# Reading the binding surface of Chlorella SAP18

A cysteine sits in a surface loop of our target, between a valine and a proline, just before the chain enters a strand. The protein is the histone deacetylase complex subunit SAP18 from Chlorella, and facing it is a helical minibinder of 72 residues.

Here is the target: MGPPLDPPDRLRSGVVAVVKEPAIDREKVCPLLLRVFPRLGAHHQLEDFARRGDEPKDEVQIYTWMDATLRELCDLVKEVQPAARRPMARLSFAFVYPDRRGKNVMRQVGLVHSTRLGEDDSKSLKQLNFQTGDFLSVAIY

And here is the starting binder: NYEEANKKQIRKNIKDLVKQDLDIAVKFYFFLSPKFRKLFIDEMEKLKKSSDPSTAKKIKQLIETIKKKEAQ

Computed backbone of the complex, before any changes:
């Protein structure tokens, strides 16, 4: 067994090698609820998430697991968002969550083409450090 | 160890969902398989006993809503 490789990270100095994550057994693992907020042409503004209960009304609820990739999430969004099914459409994914002060921040985590392969396709919620309770913002271009 | 991981995930789901929206928590429960519904109920009862009064009240409301809908 060779030395362990550094885990993939968003922006790290030095050499990063991608390590294949073990798939989870979805039959034995309880799913999580992913609250998704799609918008045409831009992400929702952070102010749209400021008040609990007043989140954007065009929310999509996806039940999934931590091993879900951005490609899989793109495909799920395409099931309910016609704009995402356009062959040239691109989906920008971001997490929205409170920082240590309780102020919402948005962290862009990847871009997936509707029909083309892309380098972010294989990034999973686990690899991206998704936490249950985070919102998923999706800008459809 | 799936059992402990599932309990932790369900506890986090319950806490987060009852703070956000009770109706979403109810929908999530009914999405679950019967196996995970049973675990969800067990963890709601534990959390009701161990949480602060505000959270416990919301969990109590969730339990009552689920029982009412299951009786239909």
């Amino acid at each position: 067994m060779g030395p362990p490789l550094d885990p993939p990270d968003r922006l790290r100095s030095g050499v990063v090698a991608v390590v294949k994550e073990p798939a989870i057994d979805r039959e034995k693992v309880c799913p999580l609820l992913l609250r998704v907020f799609p918008r045409l042409g831009a992400h929702h503004q952070l102010e749209d998430f400021a008040r609990r209960g007043d989140e954007p009304k065009d929310e999509v609820q996806i039940y999934t697991w931590m091993d879900a990739t951005l490609r899989e999430l793109c495909d799920l969004v395409k099931e309910v968002q016609p704009a995402a099914r356009r062959p040239m459409a691109r989906l920008s994914f971001a997490f929205v969550y409170p920082d240590r002060r309780g102020k919402n921040v948005m962290r862009q985590v990847g871009l997936v083409h509707s029909t083309r392969l892309g380098e972010d396709d294989s990034k999973s919620l686990k690899q991206l450090n998704f936490q249950t309770g985070d919102f998923l913002s999706v800008a459809i271009y | 160890n799936y059992e402990e991981a599932n309990k932790k995930q369900i506890r986090k789901n319950i806490k987060d969902l009852v703070k956000q929206d009770l109706d979403i928590a109810v929908k999530f429960y009914f999405f679950l398989s019967p196996k995970f519904r049973k675990l969800f109920i067990d963890e709601m009862e534990k959390l009701k006993k161990s949480s602060d009064p505000s959270t416990a009240k919301k969990i109590k409301q969730l339990i009552e809503t689920i029982k009412k809908k299951e009786a239909q």

Every structure and every effect on binding that we discuss is computed, not measured. Each round mutates the binder and compares it with the parent sequence, meaning the best design so far.

## The first two helices

We begin with Q20F, in the loop after the binder's first helix, where Gln20 hydrogen-bonds to the target's Arg35. Predicted binding hardly moves, and the parent stays. The phenylalanine only grazes Arg35, which suggests that the hydrogen bond is dispensable.

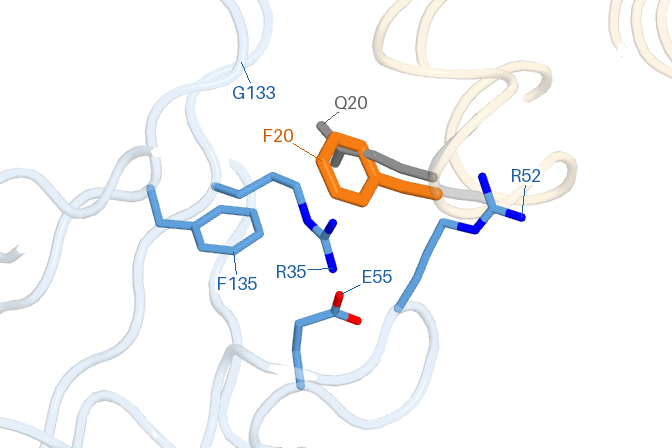
Q20F near target Arg35, Gly133 and Phe135, with the old side chain gray, the new one orange and target residues blue. Dashes in these pictures mark polar contacts in a single prediction; some don't hold up in repeat predictions, and the text doesn't count them.

Next comes A5Y, in the first helix, where Ala5 has no lasting contact with the target. The result is a predicted gain, and this becomes the parent sequence. Tyr5 reaches the target's Val29, probably covering greasy surface that alanine cannot. Elsewhere, binder Leu17 meets target Leu33, and binder Gln20 hydrogen-bonds to the backbone of target Gly133.

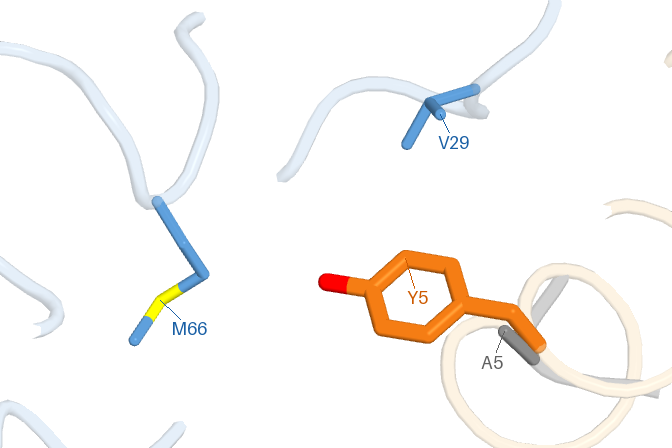
A5Y beside target Val29 and Met66.

Round three pairs F28M with F31W in the second helix. Both phenylalanines lie against the target's Pro31 and Tyr63, and Phe28 also touches its Leu32 and Leu33. We get a large predicted loss. The binder cannot be placed reliably, and either mutation could be responsible.

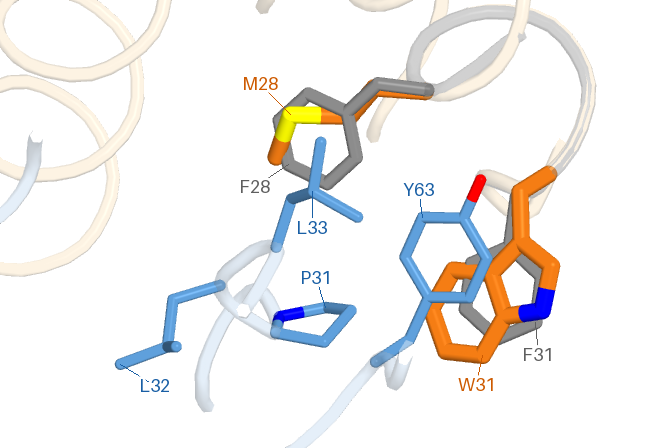
F28M and F31W, laid onto the earlier pose, with target Pro31, Leu32, Leu33 and Tyr63.

Back in the first helix, D16Q replaces an aspartate resting against the target's Gly133. This brings a predicted gain, so we carry it forward. Gln16 touches target Thr132 as well, and a longer, uncharged side chain may sit more comfortably along this loop.

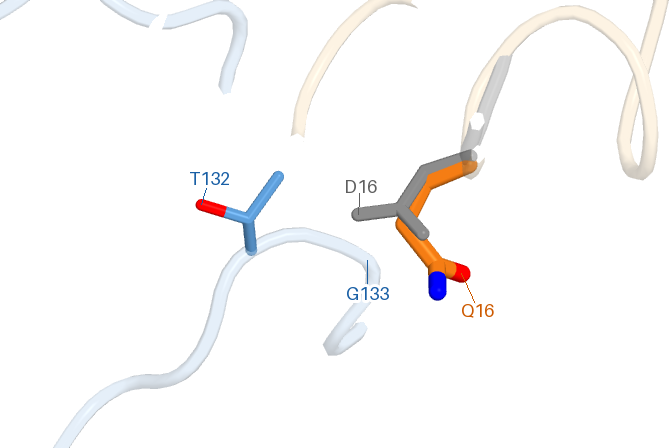
D16Q beside target Thr132 and Gly133.

## The cysteine loop

F36M changes the third helix, where Phe36 spans the target's Val29, Cys30 and Pro31. A predicted loss follows, and we keep the parent. Methionine touches only Cys30, which binder Gln9 now also reaches. Perhaps this flexible chain fits the spot less snugly.

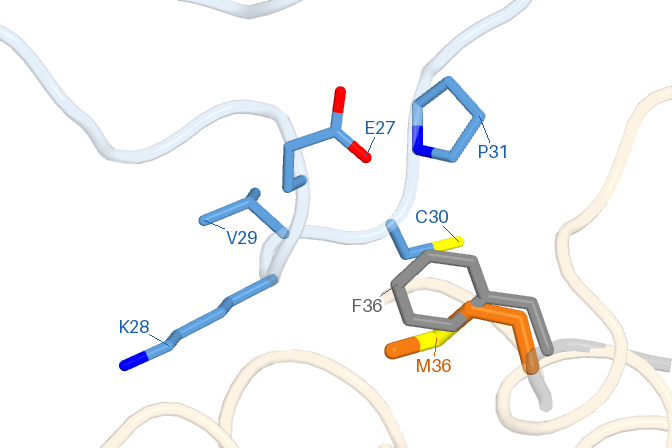
F36M against target Val29, Cys30 and Pro31.

Now take N6R. Asn6, in the first helix, hydrogen-bonds to the backbone of target Lys28 and Cys30 and nestles against Val29 and Cys30. The predicted loss is large. The binder shifts, Arg6 finds no steady partner, and contacts with target Thr132, Leu33 and Gly133 disappear. Arginine is probably too long to reproduce the short amide's hold on the backbone.

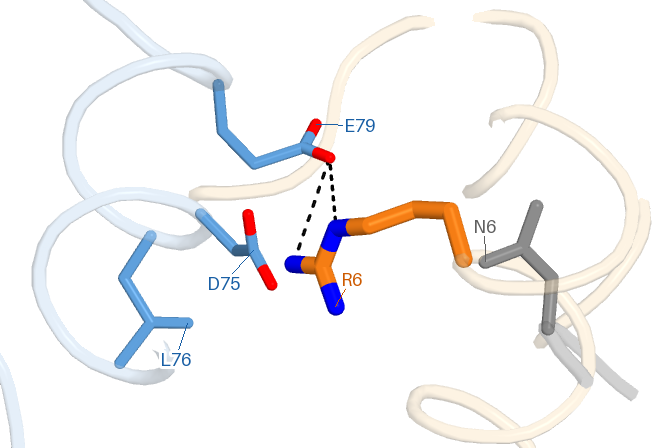
N6R, with the old binder laid onto the new pose, near target Asp75, Leu76 and Glu79.

One turn along, I10W replaces an isoleucine that leans on the target's Cys30. Here the predicted loss is severe. No trustworthy pose emerges, so we can only infer that tryptophan is too bulky for the space.

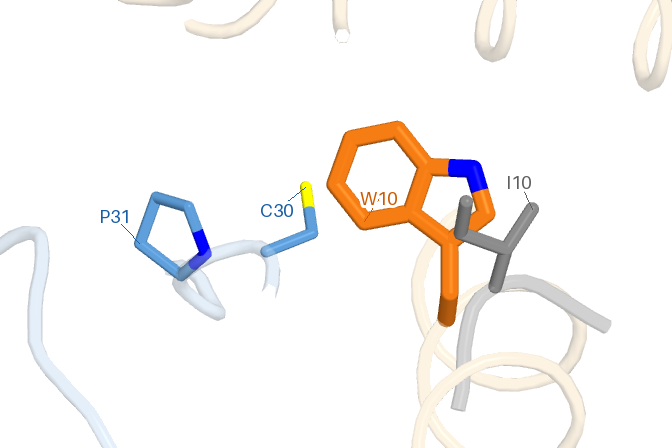
I10W beside target Cys30 and Pro31.

## The edges of the site

K19E reverses a charge at the end of the first helix, where the backbone of Lys19 hydrogen-bonds to the target's Arg52. The prediction is essentially unchanged, and the parent stands. Glu19 keeps that bond and adds a salt bridge to Arg52, but such pairs often earn little when water competes for them.

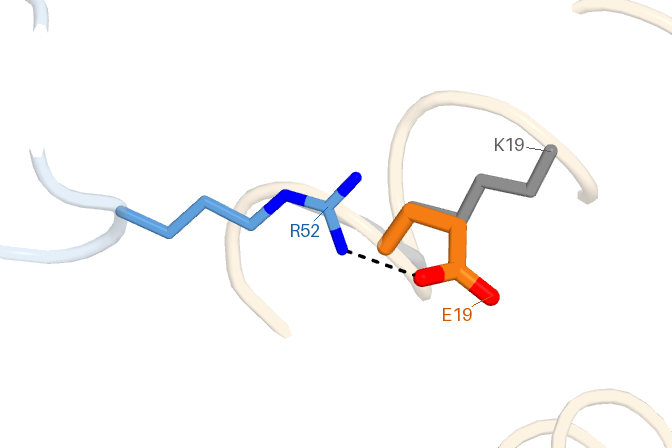
K19E facing target Arg52.

With F31H we return to the binder's Phe31, which touches target Pro31 and Tyr63. This time there is a predicted gain, giving us a new parent sequence. His31 keeps only the Tyr63 contact, while binder Tyr2 gains a hydrogen bond to the backbone of target Asp25. A smaller ring may let the binder settle better, though the contacts alone do not establish that.

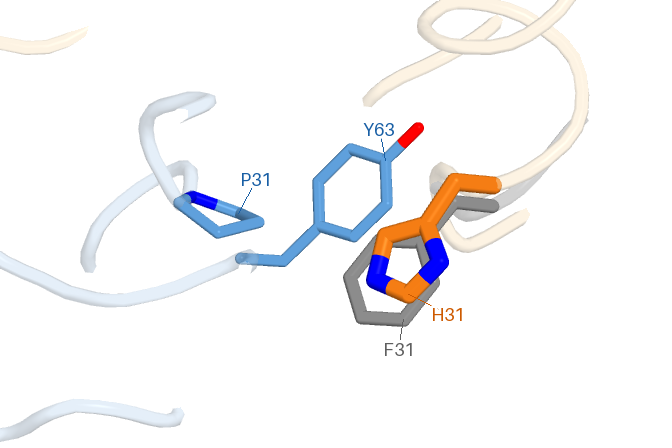
F31H beside target Pro31 and Tyr63.

K35D sits in the third helix, where Lys35 just brushes the target's Glu27 and Lys28. Predicted binding holds level, and we leave the mutation behind. Asp35 makes no lasting contact, so this position seems peripheral.

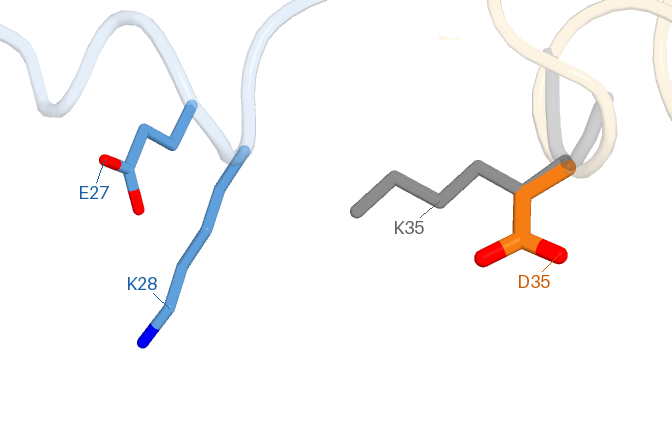
K35D near target Glu27 and Lys28.

K19R revisits the lysine whose backbone bonds to target Arg52. We see no real predicted change and retain lysine. Arg19 loses the bond and puts positive charge close to Arg52. Since glutamate is also neutral in effect, charge here appears to matter little.

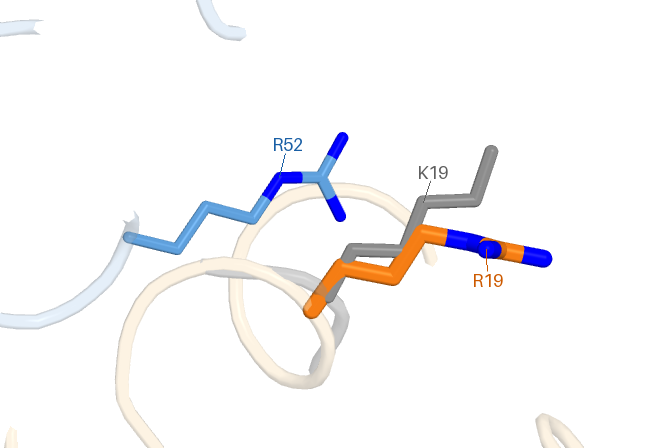
K19R facing target Arg52.

## The strands and the neighboring loop

Round twelve combines F28M and F36L. Binder Phe28 covers target Pro31, Leu32, Leu33 and Tyr63, while Phe36 covers Val29 through Pro31. Together the mutations produce a large predicted loss. Met28 keeps Leu33 and Tyr63, adding a backbone hydrogen bond to the latter, but releases Pro31 and Leu32. Leu36 touches target Lys28 and Cys30. Although other contacts form, binder Gln16 loses its partners and Tyr2 its hydrogen bond. Removing the ring at position 28 is a plausible cause, but this pair cannot isolate it.

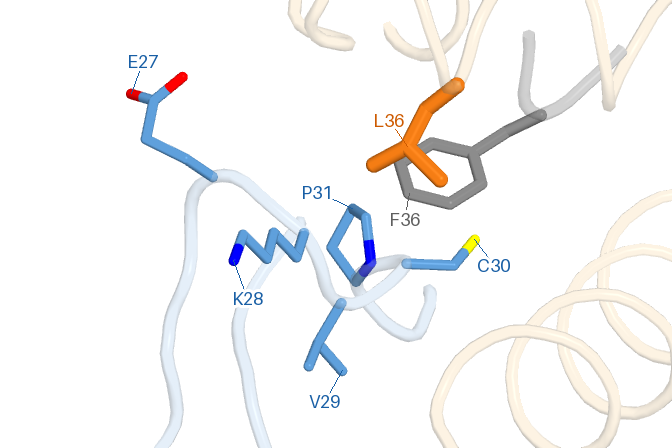
F36L beside target Lys28, Val29, Cys30 and Pro31.

Then we have N6L with I24T. Binder Asn6 holds the cysteine loop's backbone, and Ile24, in the second helix, rests on target Arg35. The pair suffers a heavy predicted loss. There is no dependable pose to inspect. Leucine's side chain cannot make asparagine's hydrogen bonds, which would fit the arginine result, but the threonine may contribute too.

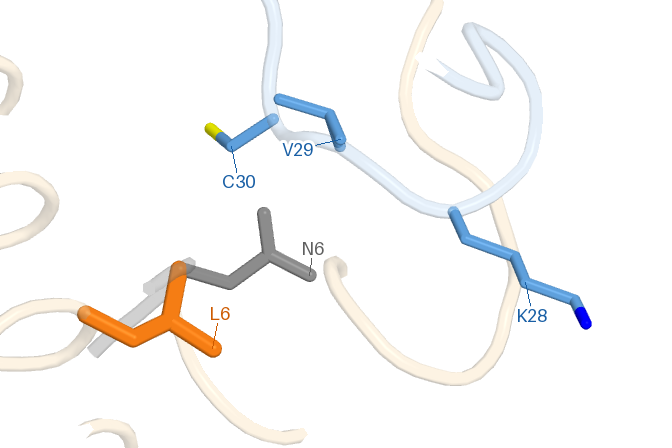
N6L beside target Lys28, Val29 and Cys30.

I24L alone alters that same isoleucine against target Arg35. In the prediction it is a draw, so the parent remains. Leu24 touches target Leu33 as well as Arg35, and either hydrophobic shape apparently serves.

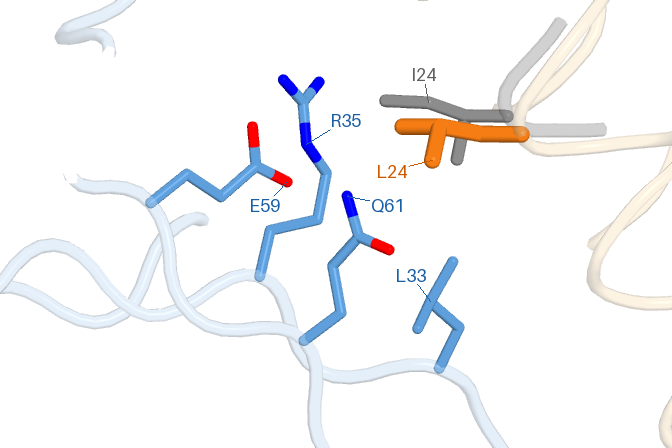
I24L near target Leu33, Arg35 and Gln61.

F28L arrives with K35R, changing the ring that bridges target Pro31 to Tyr63 and the lysine that skims target Glu27 and Lys28. A large predicted loss results. The binder moves, and Leu28 touches target Leu33 and Gln61, with a backbone hydrogen bond to Tyr63, but leaves Pro31 and Leu32. Binder Gln9 gains contacts as Gln16 loses them. Arg35 of the binder remains marginal, so suspicion falls mainly on the missing ring.

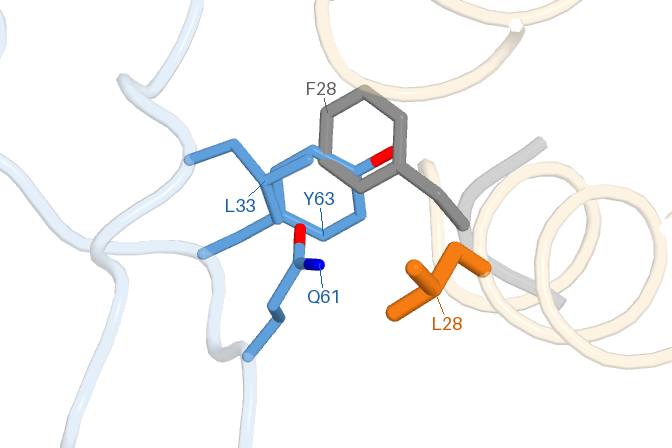
F28L, with the old binder laid onto the new pose, near target Leu33, Gln61 and Tyr63.

Q20L is paired with F36L. Binder Gln20 hydrogen-bonds to target Arg35 and the Gly133 backbone and touches Phe135, while Phe36 lies across Val29, Cys30 and Pro31. The outcome is a predicted gain, and we adopt both. Leu20 only skims target Leu33 and Arg35, and Leu36 touches just Cys30. However, binder Asn13 now hydrogen-bonds to the backbone of target Pro31, Gln9 reaches Cys30, and Gln16 trades Thr132 for Leu33. Binder Leu17 and Ile24 let go of Leu33 and Arg35, respectively. The interface may simply seat better, and neither mutation can claim the credit alone.

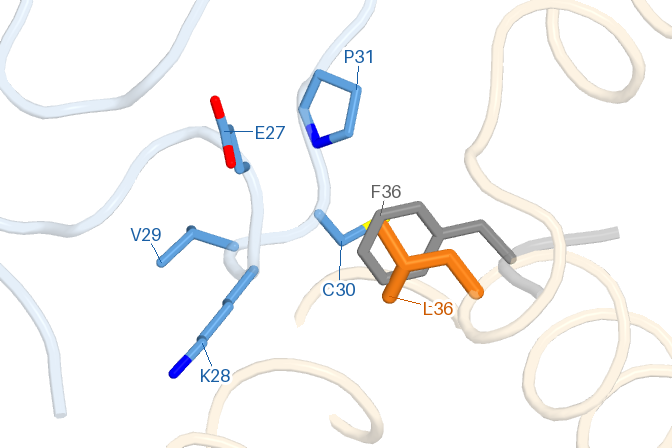
F36L against target Val29, Cys30 and Pro31.

## What this surface asks for

That last design is the best overall, carrying A5Y, D16Q, Q20L, F31H and F36L. Its modelled interface is confident, with a large predicted gain over the start.

Its sequence reads: NYEEYNKKQIRKNIKQLVKLDLDIAVKFYFHLSPKLRKLFIDEMEKLKKSSDPSTAKKIKQLIETIKKKEAQ

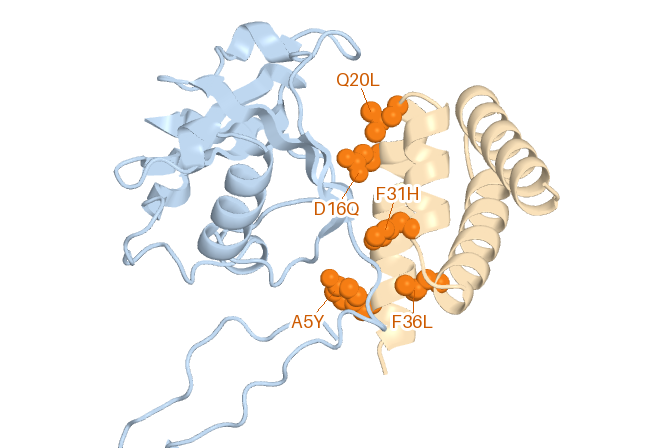
The final complex, with the target pale blue, the binder pale orange and mutated side chains as orange spheres.

The predictions favor a close fit around the target's Val29, Cys30 and Pro31. On the binder, that means a short amide, Asn6, bonding to the loop's backbone, a modest hydrophobic Ile10 against the cysteine, and an aromatic Tyr5 over the valine. They also favor keeping Phe28 across target Pro31, Leu32, Leu33 and Tyr63, although it is only ever replaced alongside another mutation.

Around that core, the models prefer a small, polar ring at binder position 31 and uncharged glutamine at 16. Leucine at 36 is favored in company with Leu20, whereas methionine alone is not. Position 24 accepts isoleucine or leucine, and charge changes at 19 and 35 offer no predicted benefit. Above all, the predictions argue against crowding positions 6 and 10 or giving up the ring at 28.